# Designing a minibinder for FliE

The starting design is an 89-residue helical minibinder set against the flagellar hook-basal body complex protein FliE, from the Terrabacteria group.

Target sequence: MKINALPILQSNNHSLKTENENQNINFQDVFKETIEKVNGLQMEANQKSIDFALGGINAPDIHEVMISMEKASLALNLTIEIRNKLVEAYQEIMRMQV

Starting design: SKLLKIIIFLIILVAIAAANPDDPDEALDNQQKAFRMLKKVLFSMFKKMITKDQKAKIKKEIENDPDFQLQKDSDEAKEFEKFLDEVDQ

In silico complex, binder last:
């Protein structure tokens, strides 16, 4: 019996889709995880920036600092875009009720 | 050193912007603004110091990174690519 070890709920049939469709909690969880990712990436970029300025044997290469900072920037940009899309979707729902 | 003090100051500004919870949407926007300032200061310094080998490593990394490719049409990614191209000039 059983079933695959895949953690993805979509590995199964359509019967599980109903649980995913009606949960507003799923959107809050995704947004919360995105913010946590942003915070983690910012902490990493901040640490590499400090380590670079301090110098010494722990100093990262310039390419490592730039990549970490750009990853944090992209994650933050995506989080803001997700927020904006959620606001747009909410406004569409409010127009349909009125 | 003066550079270290400037970097620490800007990191503190980023942290303050992220911790100001008057409005979660405003906090997120302020966090972006503060981080863009830190990035601008550091990248202007890196522009003078980066080698062609380091630039090539960055370009190879972003070409192979799905997160960069997902957002390659964003203004943020375009500005980063433009910055990398300007280093050679």
């Amino acid at each position: 019996m059983k079933i695959n070890a895949l953690p993805i709920l979509q590995s199964n049939n359509h019967s599980l889709k109903t649980e995913n469709e009606n949960q507003n909690i799923n959107f809050q969880d995704v947004f919360k995880e995105t913010i946590e990712k942003v915070n983690g990436l910012q902490m990493e970029a901040n640490q590499k920036s400090i380590d670079f300025a301090l110098g010494g044997i722990n100093a990262p290469d310039i390419h490592e600092v730039m990549i970490s900072m750009e990853k944090a920037s992209l994650a933050l940009n995506l989080t803001i875009e997700i927020r904006n899309k959620l606001v747009e979707a909410y406004q569409e729902i409010m127009r349909m009720q009125v | 050193s003066k550079l270290l003090k400037i970097i620490i100051f800007l990191i503190i500004l980023v942290a303050i912007a992220a911790a100001n919870p008057d409005d979660p949407d405003e906090a997120l926007d302020n966090q972006q603004k503060a981080f863009r300032m830190l990035k601008k200061v550091l990248f202007s310094m890196f522009k003078k110091m980066i080698t062609k080998d380091q630039k090539a490593k960055i370009k190879k990394e972003i070409e192979n990174d799905p997160d960069f490719q997902l957002q390659k049409d964003s203004d943020e990614a375009k500005e980063f690519e433009k910055f990398l191209d300007e280093v050679d000039q």

The binder's second helix runs along the target, laying F35, L42, F43 and F46 on a largely nonpolar surface that includes target F52, M66, M69 and A72. Its first helix reaches target I50 and A53, while the later helices cover the stretch from target D61 to N77.

Nothing here is measured in a lab: structures and outcomes alike are computed predictions. Substitutions always refer to the binder, and each mutant is built on and compared with the working design, the best so far.

## 1. D53G/Q54L/E76D

D53 has no steady contact, Q54 hydrogen-bonds to target D61, and E76 hydrogen-bonds to target S73 and touches L74, close to like-charged E70. How does D53G/Q54L/E76D rate as a change to binding?

Very harmful, the prediction says, with no reliable placement on the target. Leucine cannot keep the hydrogen bond and glycine may loosen the third helix, but their effects cannot be separated.

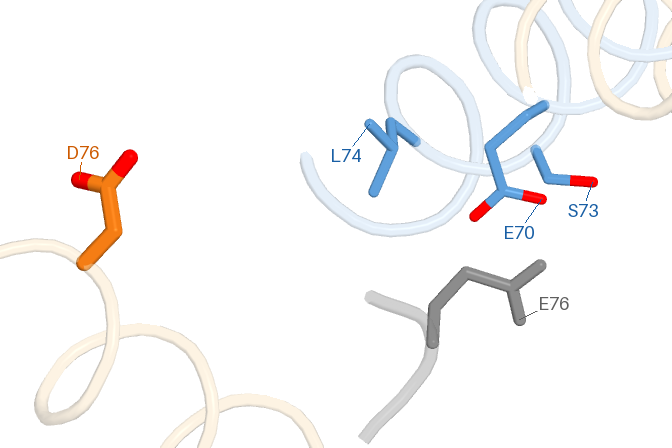
E76D overlaid on the earlier pose near target E70, S73 and L74, with the old side chain gray, the new one orange and target residues blue. Each close-up shows one of several predicted models, with close polar atoms joined by dashes; the discussion ignores those that don't recur across predictions.

## 2. I11R/L42N/E76D

I11 rests on target N46 and I50, L42 on target S49 and M69, and E76 on target S73 and L74. Would I11R/L42N/E76D make binding worse or better?

Far worse, by prediction, and no convincing complex emerges. Polar groups at two hydrophobic contacts may be responsible, though E76D could contribute.

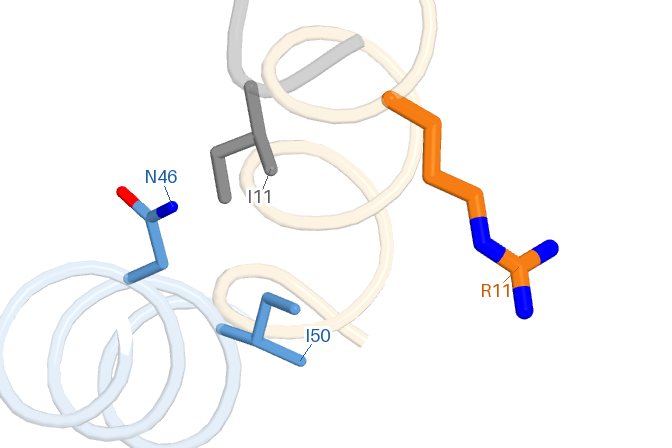
I11R overlaid on the earlier pose near target N46 and I50.

## 3. L28Y/F35L/F68E

L28 touches target T79 and I80; F35 spans target Q42, A45, M69, A72 and S73; F68 covers target E70, K71 and L74. Assume L28Y/F35L/F68E is introduced. Is binding predicted to drop?

Yes, it is predicted to drop. Y28 trades target T79 for I35, L35 keeps only target A72 and S73, and E68 only target L74. Losing two broad aromatic faces is a plausible cause.

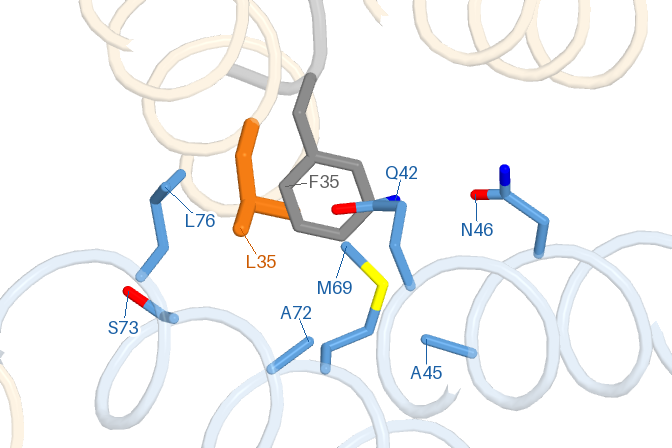
F35L with target Q42, A45, M69, A72 and S73.

## 4. I11L/A77V

I11 lies against target N46 and I50, while A77 just grazes target E70 and L74. True or false: the I11L/A77V mutant binds less tightly than the working design?

False; predicted binding is roughly equal, and the mutant is not kept. L11 loses steady contact while V77 settles against target L74. Either both changes matter little or they offset each other.

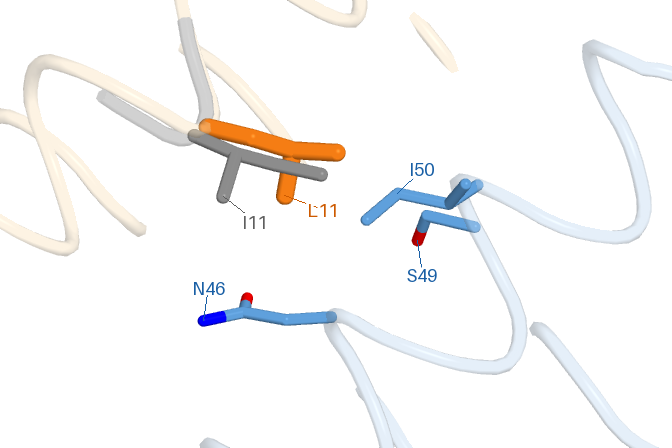
I11L near target N46, S49 and I50.

## 5. D29F/Q54H/E61T

D29 forms a salt bridge with target R83, Q54 hydrogen-bonds to target D61, and E61 leans on target I67. Can I order D29F/Q54H/E61T without expecting to lose binding?

Yes, binding is predicted to hold steady, though the working design stays. H54 preserves the hydrogen bond and adds target I62, and T61 still touches target I67. F29 finds no steady partner, suggesting that the salt bridge is dispensable.

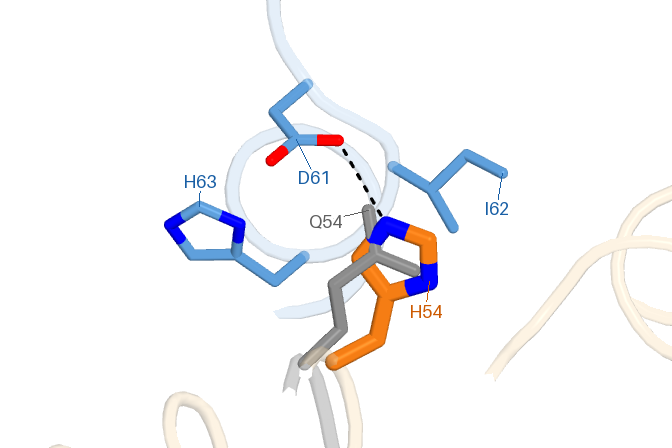
Q54H with target D61, I62 and H63.

## 6. L42A/F68R/F80Y

L42 meets target S49 and M69, F68 target E70, K71 and L74, and F80 target M66 and E70. Does L42A/F68R/F80Y reduce affinity?

Yes, predicted affinity falls. A42 retains only target M69, R68 only target L74, and Y80 only target E70. Thinner nonpolar coverage probably explains it.

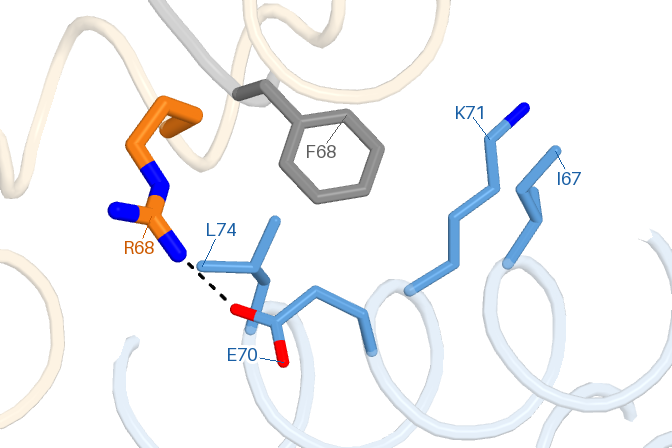
F68R with target I67, E70, K71 and L74.

## 7. F35L/I58E

F35 reaches from target Q42 across to S73, and I58 nestles against target H63, M66 and I67. How does F35L/I58E rate for binding?

Severely harmful, in the prediction, leaving no dependable binding position. The F35L mutant in trial 3 still docked, so a charge against hydrophobic target M66 and I67 is the likelier culprit.

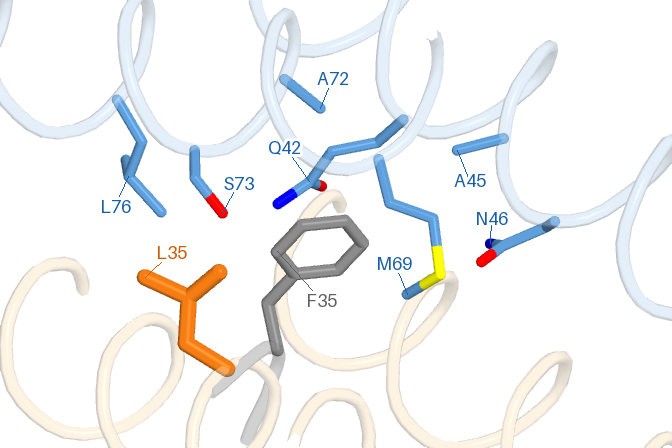
F35L overlaid on the earlier pose near target Q42, M69, A72 and S73.

## 8. K39D/Q71W

K39 lies along target M69 and pairs with E70. Q71 touches target L74 and hydrogen-bonds to its backbone and to target N77. Would K39D/Q71W weaken or strengthen binding?

It is predicted to weaken it greatly, and the complex becomes uncertain. Aspartate would repel target E70, and bulky tryptophan may disrupt the hydrogen bonds.

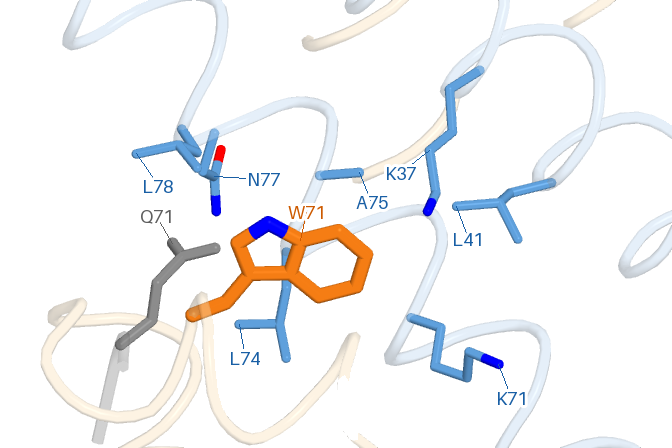
Q71W with target K37, L74, N77 and L78.

## 9. I50K/E76P/L84V

I50 touches target I62, E76 engages target S73 and L74, and L84 brushes target M66. With I50K/E76P/L84V, is binding predicted to drop?

Yes, it is predicted to drop sharply, with no trustworthy pose. Proline may distort the fifth helix, and lysine's charge probably suits target I62 poorly.

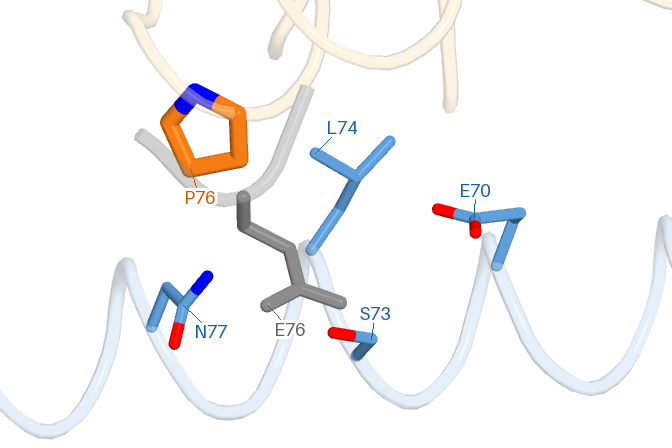
E76P with target E70, S73, L74 and N77.

## 10. D25Q/Q31N

D25 meets target R83 through packing, a salt bridge and a backbone hydrogen bond. Q31 touches and hydrogen-bonds to target Q42. True or false: the D25Q/Q31N mutant binds less tightly?

False; it is predicted to bind more tightly and becomes the working design. Q25 keeps all but the salt bridge, N31 keeps its hydrogen bond, and L28 now reaches target R83. These small shifts do not clearly explain the gain.

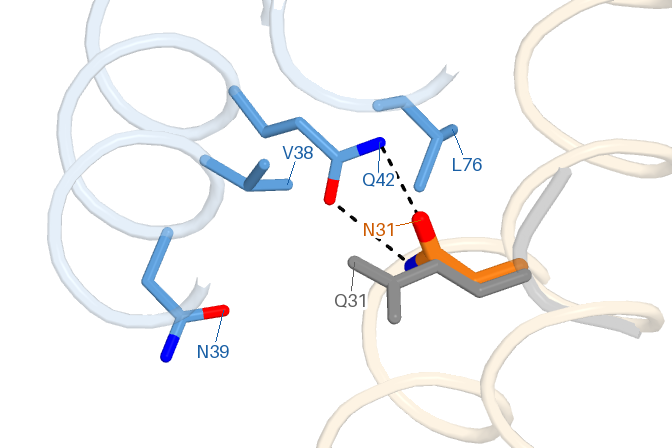
Q31N with target V38, N39, Q42 and L76.

## 11. K39L/I50K/K57I

K39 touches target M69 and pairs with E70, I50 now contacts target I62 and M66, and K57 rests on target H63. Can I order K39L/I50K/K57I without expecting a loss?

No, predicted binding falls steeply, and the binder has no clear placement. Removing the salt bridge or again bringing lysine beside target I62 could be responsible.

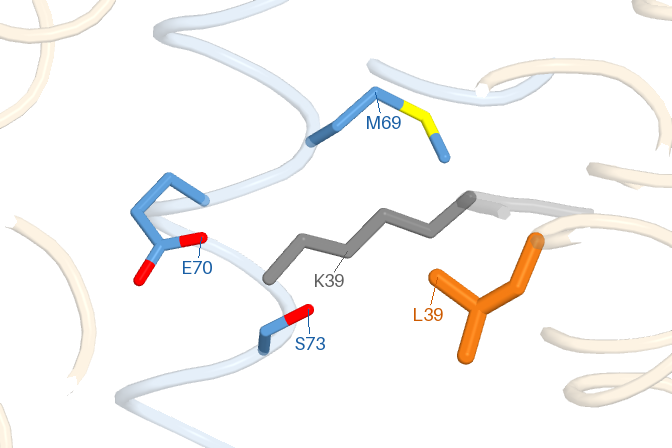
K39L overlaid on the earlier pose near target M69, E70 and S73.

## 12. K39R/I50F

K39 engages target M69 and E70, and I50 sits on target I62 and M66. Does K39R/I50F reduce affinity?

Yes, modelled affinity declines. R39 keeps lysine's contacts and F50 adds target H63, so local contacts offer little explanation. The larger side chains may nudge the second helix, where Q25 loses its backbone hydrogen bond to target R83.

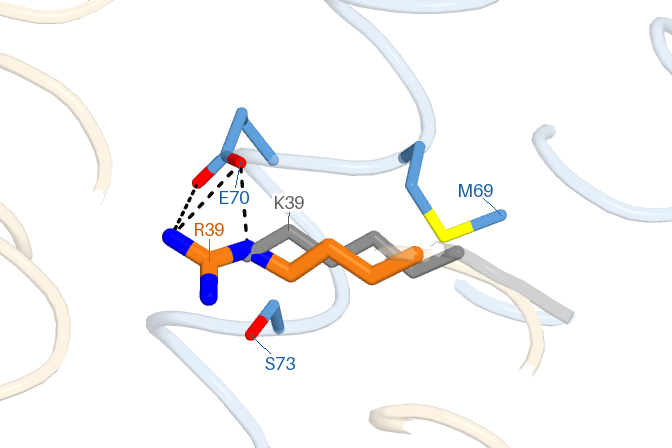
K39R near target M69, E70 and S73, with the old binder overlaid on the new pose.

## 13. Q25R/D29G/F35Y

Q25 and D29 both engage target R83, while F35 covers target Q42, A45, M69 and A72. How does Q25R/D29G/F35Y rate for binding?

Strongly harmful, by prediction, and the binder shifts position. R25 and G29 have no steady contacts, whereas Y35 keeps its neighbors, adds target S73 and hydrogen-bonds to the backbone of target M69. Repulsion from target R83 and a glycine-loosened helix seem the likelier causes.

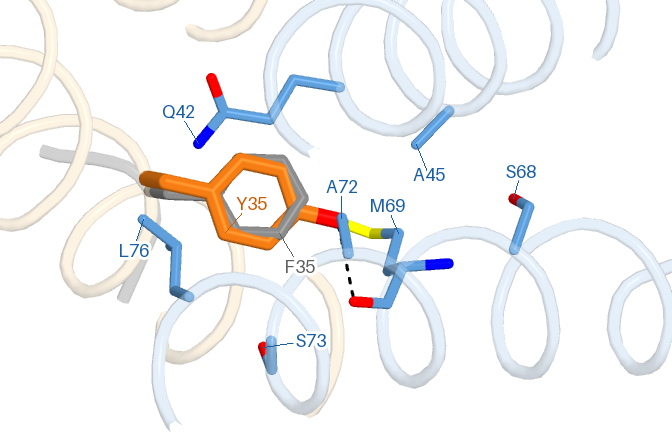
F35Y with target Q42, A45, M69, A72 and S73.

## 14. I11Y/K57N/L84F

I11 contacts target N46 and I50, K57 lies on target H63, and L84 skims target M66. Would I11Y/K57N/L84F make binding worse or better?

Worse, the prediction says. Y11 and F84 make no steady contact, N57 hardly reaches target H63, and Q54 loses its hydrogen bond to target D61. Since trial 4 tolerated losing the I11 contacts, the loosening near target H63 may matter more.

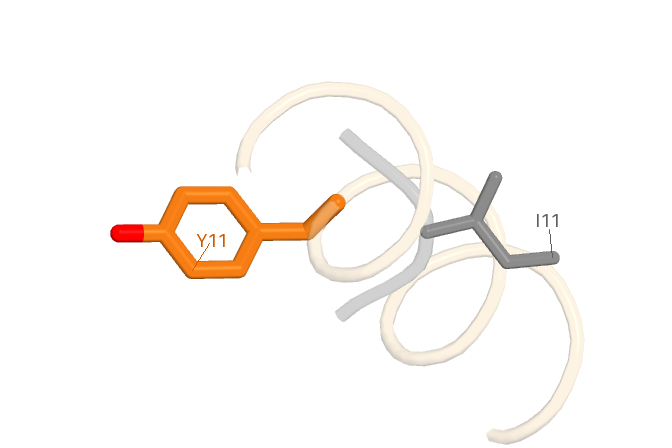
I11Y, with the old binder overlaid on the new pose and no target residue near enough to draw.

## 15. F46W/E76Q/F83Q

F46 sits among target F52, I62, V65 and M66, E76 engages target S73 and L74, and F83 touches target M66. Assume F46W/E76Q/F83Q is introduced. Is binding predicted to drop?

Yes, a drop is predicted. W46 extends to target S49 and M69, and Q76 adds a hydrogen bond to the backbone of target S73, but Q83 lets go of target M66. That loss, or crowding by tryptophan, may outweigh the additions.

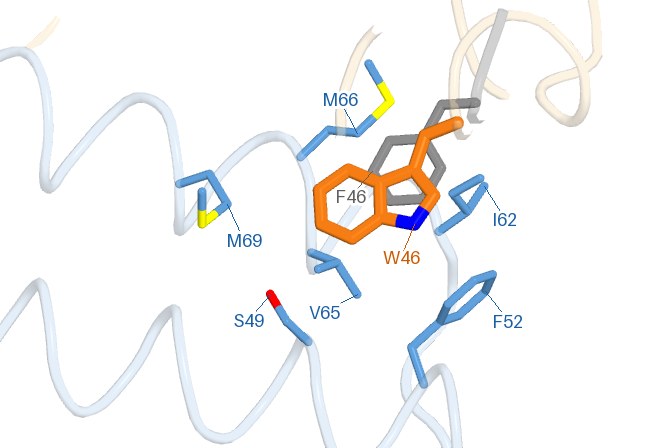
F46W near target F52, I62, V65 and M66, with the old binder overlaid on the new pose.

## 16. Q32A/F35L

Q32 touches target L76 and I80, and F35 covers target Q42, A45, M69 and A72. True or false: the Q32A/F35L mutant binds less tightly?

True, its predicted binding is weaker. A32 loses target I80, and L35 contacts target A72, S73 and L76 while giving up Q42, A45 and M69. Both smaller side chains probably fill this surface less well.

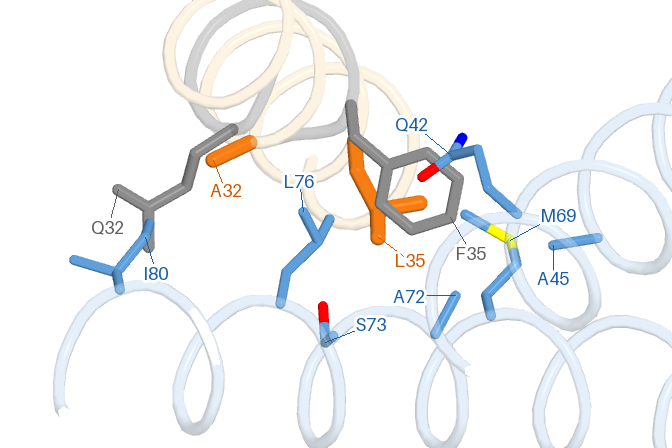
F35L and Q32A with target Q42, A72, S73, L76 and I80.

## 17. F35Y/L38Q/F46Y

F35 rests on target Q42, A45, M69 and A72, L38 on target M69, and F46 on target F52, I62, V65 and M66. Can I order F35Y/L38Q/F46Y without expecting to lose binding?

Yes, binding is predicted to improve, and this becomes the working design. Y35 touches target Q42, A72, S73 and L76, Y46 keeps phenylalanine's contacts, and Q38 hydrogen-bonds to target N46. K39 also gains a hydrogen bond to target S73. Aromatic packing combined with new polar pairing may explain the gain, though no substitution earns the credit alone.

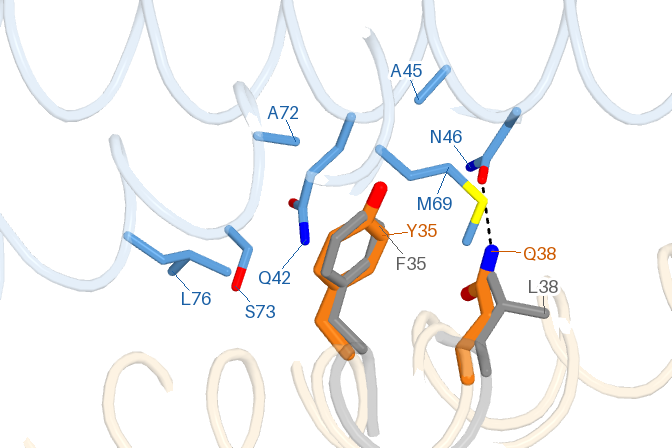
F35Y and L38Q near target Q42, N46, A72 and S73, with the old binder overlaid on the new pose.

## What FliE wants from a binder

The best design carries D25Q/Q31N/F35Y/L38Q/F46Y and is predicted, with a confident interface, to bind far better than the start.

Final design: SKLLKIIIFLIILVAIAAANPDDPQEALDNNQKAYRMQKKVLFSMYKKMITKDQKAKIKKEIENDPDFQLQKDSDEAKEFEKFLDEVDQ

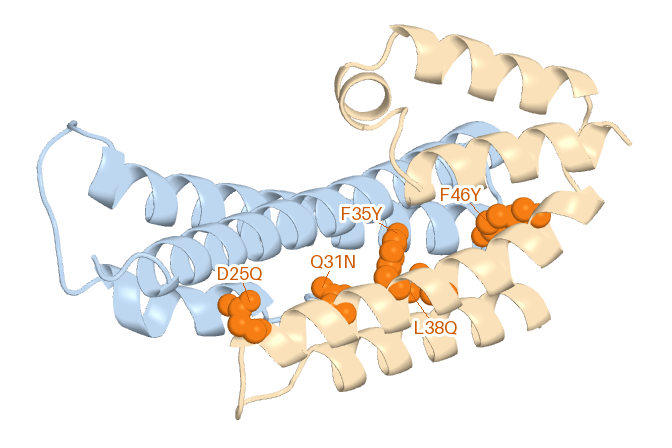
The final complex, with the target pale blue, the binder pale orange and the changed side chains as orange spheres.

Because substitutions come in groups, the lessons for single positions are inferences. The predictions favor a hydrophobic center: binder L42, F43, I50, I58 and F83 against target I62, M66, I67 and M69. They also favor aromatic rings at binder positions 35, 46 and 68, with tyrosine at the first two and phenylalanine over target L74.

Around that center, they favor polar partners: binder K39 for target E70 and S73, Q38 for target N46, N31 for target Q42, Q25 for target R83, Q71 for target N77, and glutamine or histidine at 54 for target D61. Binder positions 11, 29 and 61 tolerate some change.

The predictions disfavor mutants that shrink binder positions 35 or 42, put charges at 50, 58 or 68, replace K39, or bring glycine or proline into helices. Extra contacts from bulkier residues, such as binder W46 or F50, do not by themselves signal better predicted binding.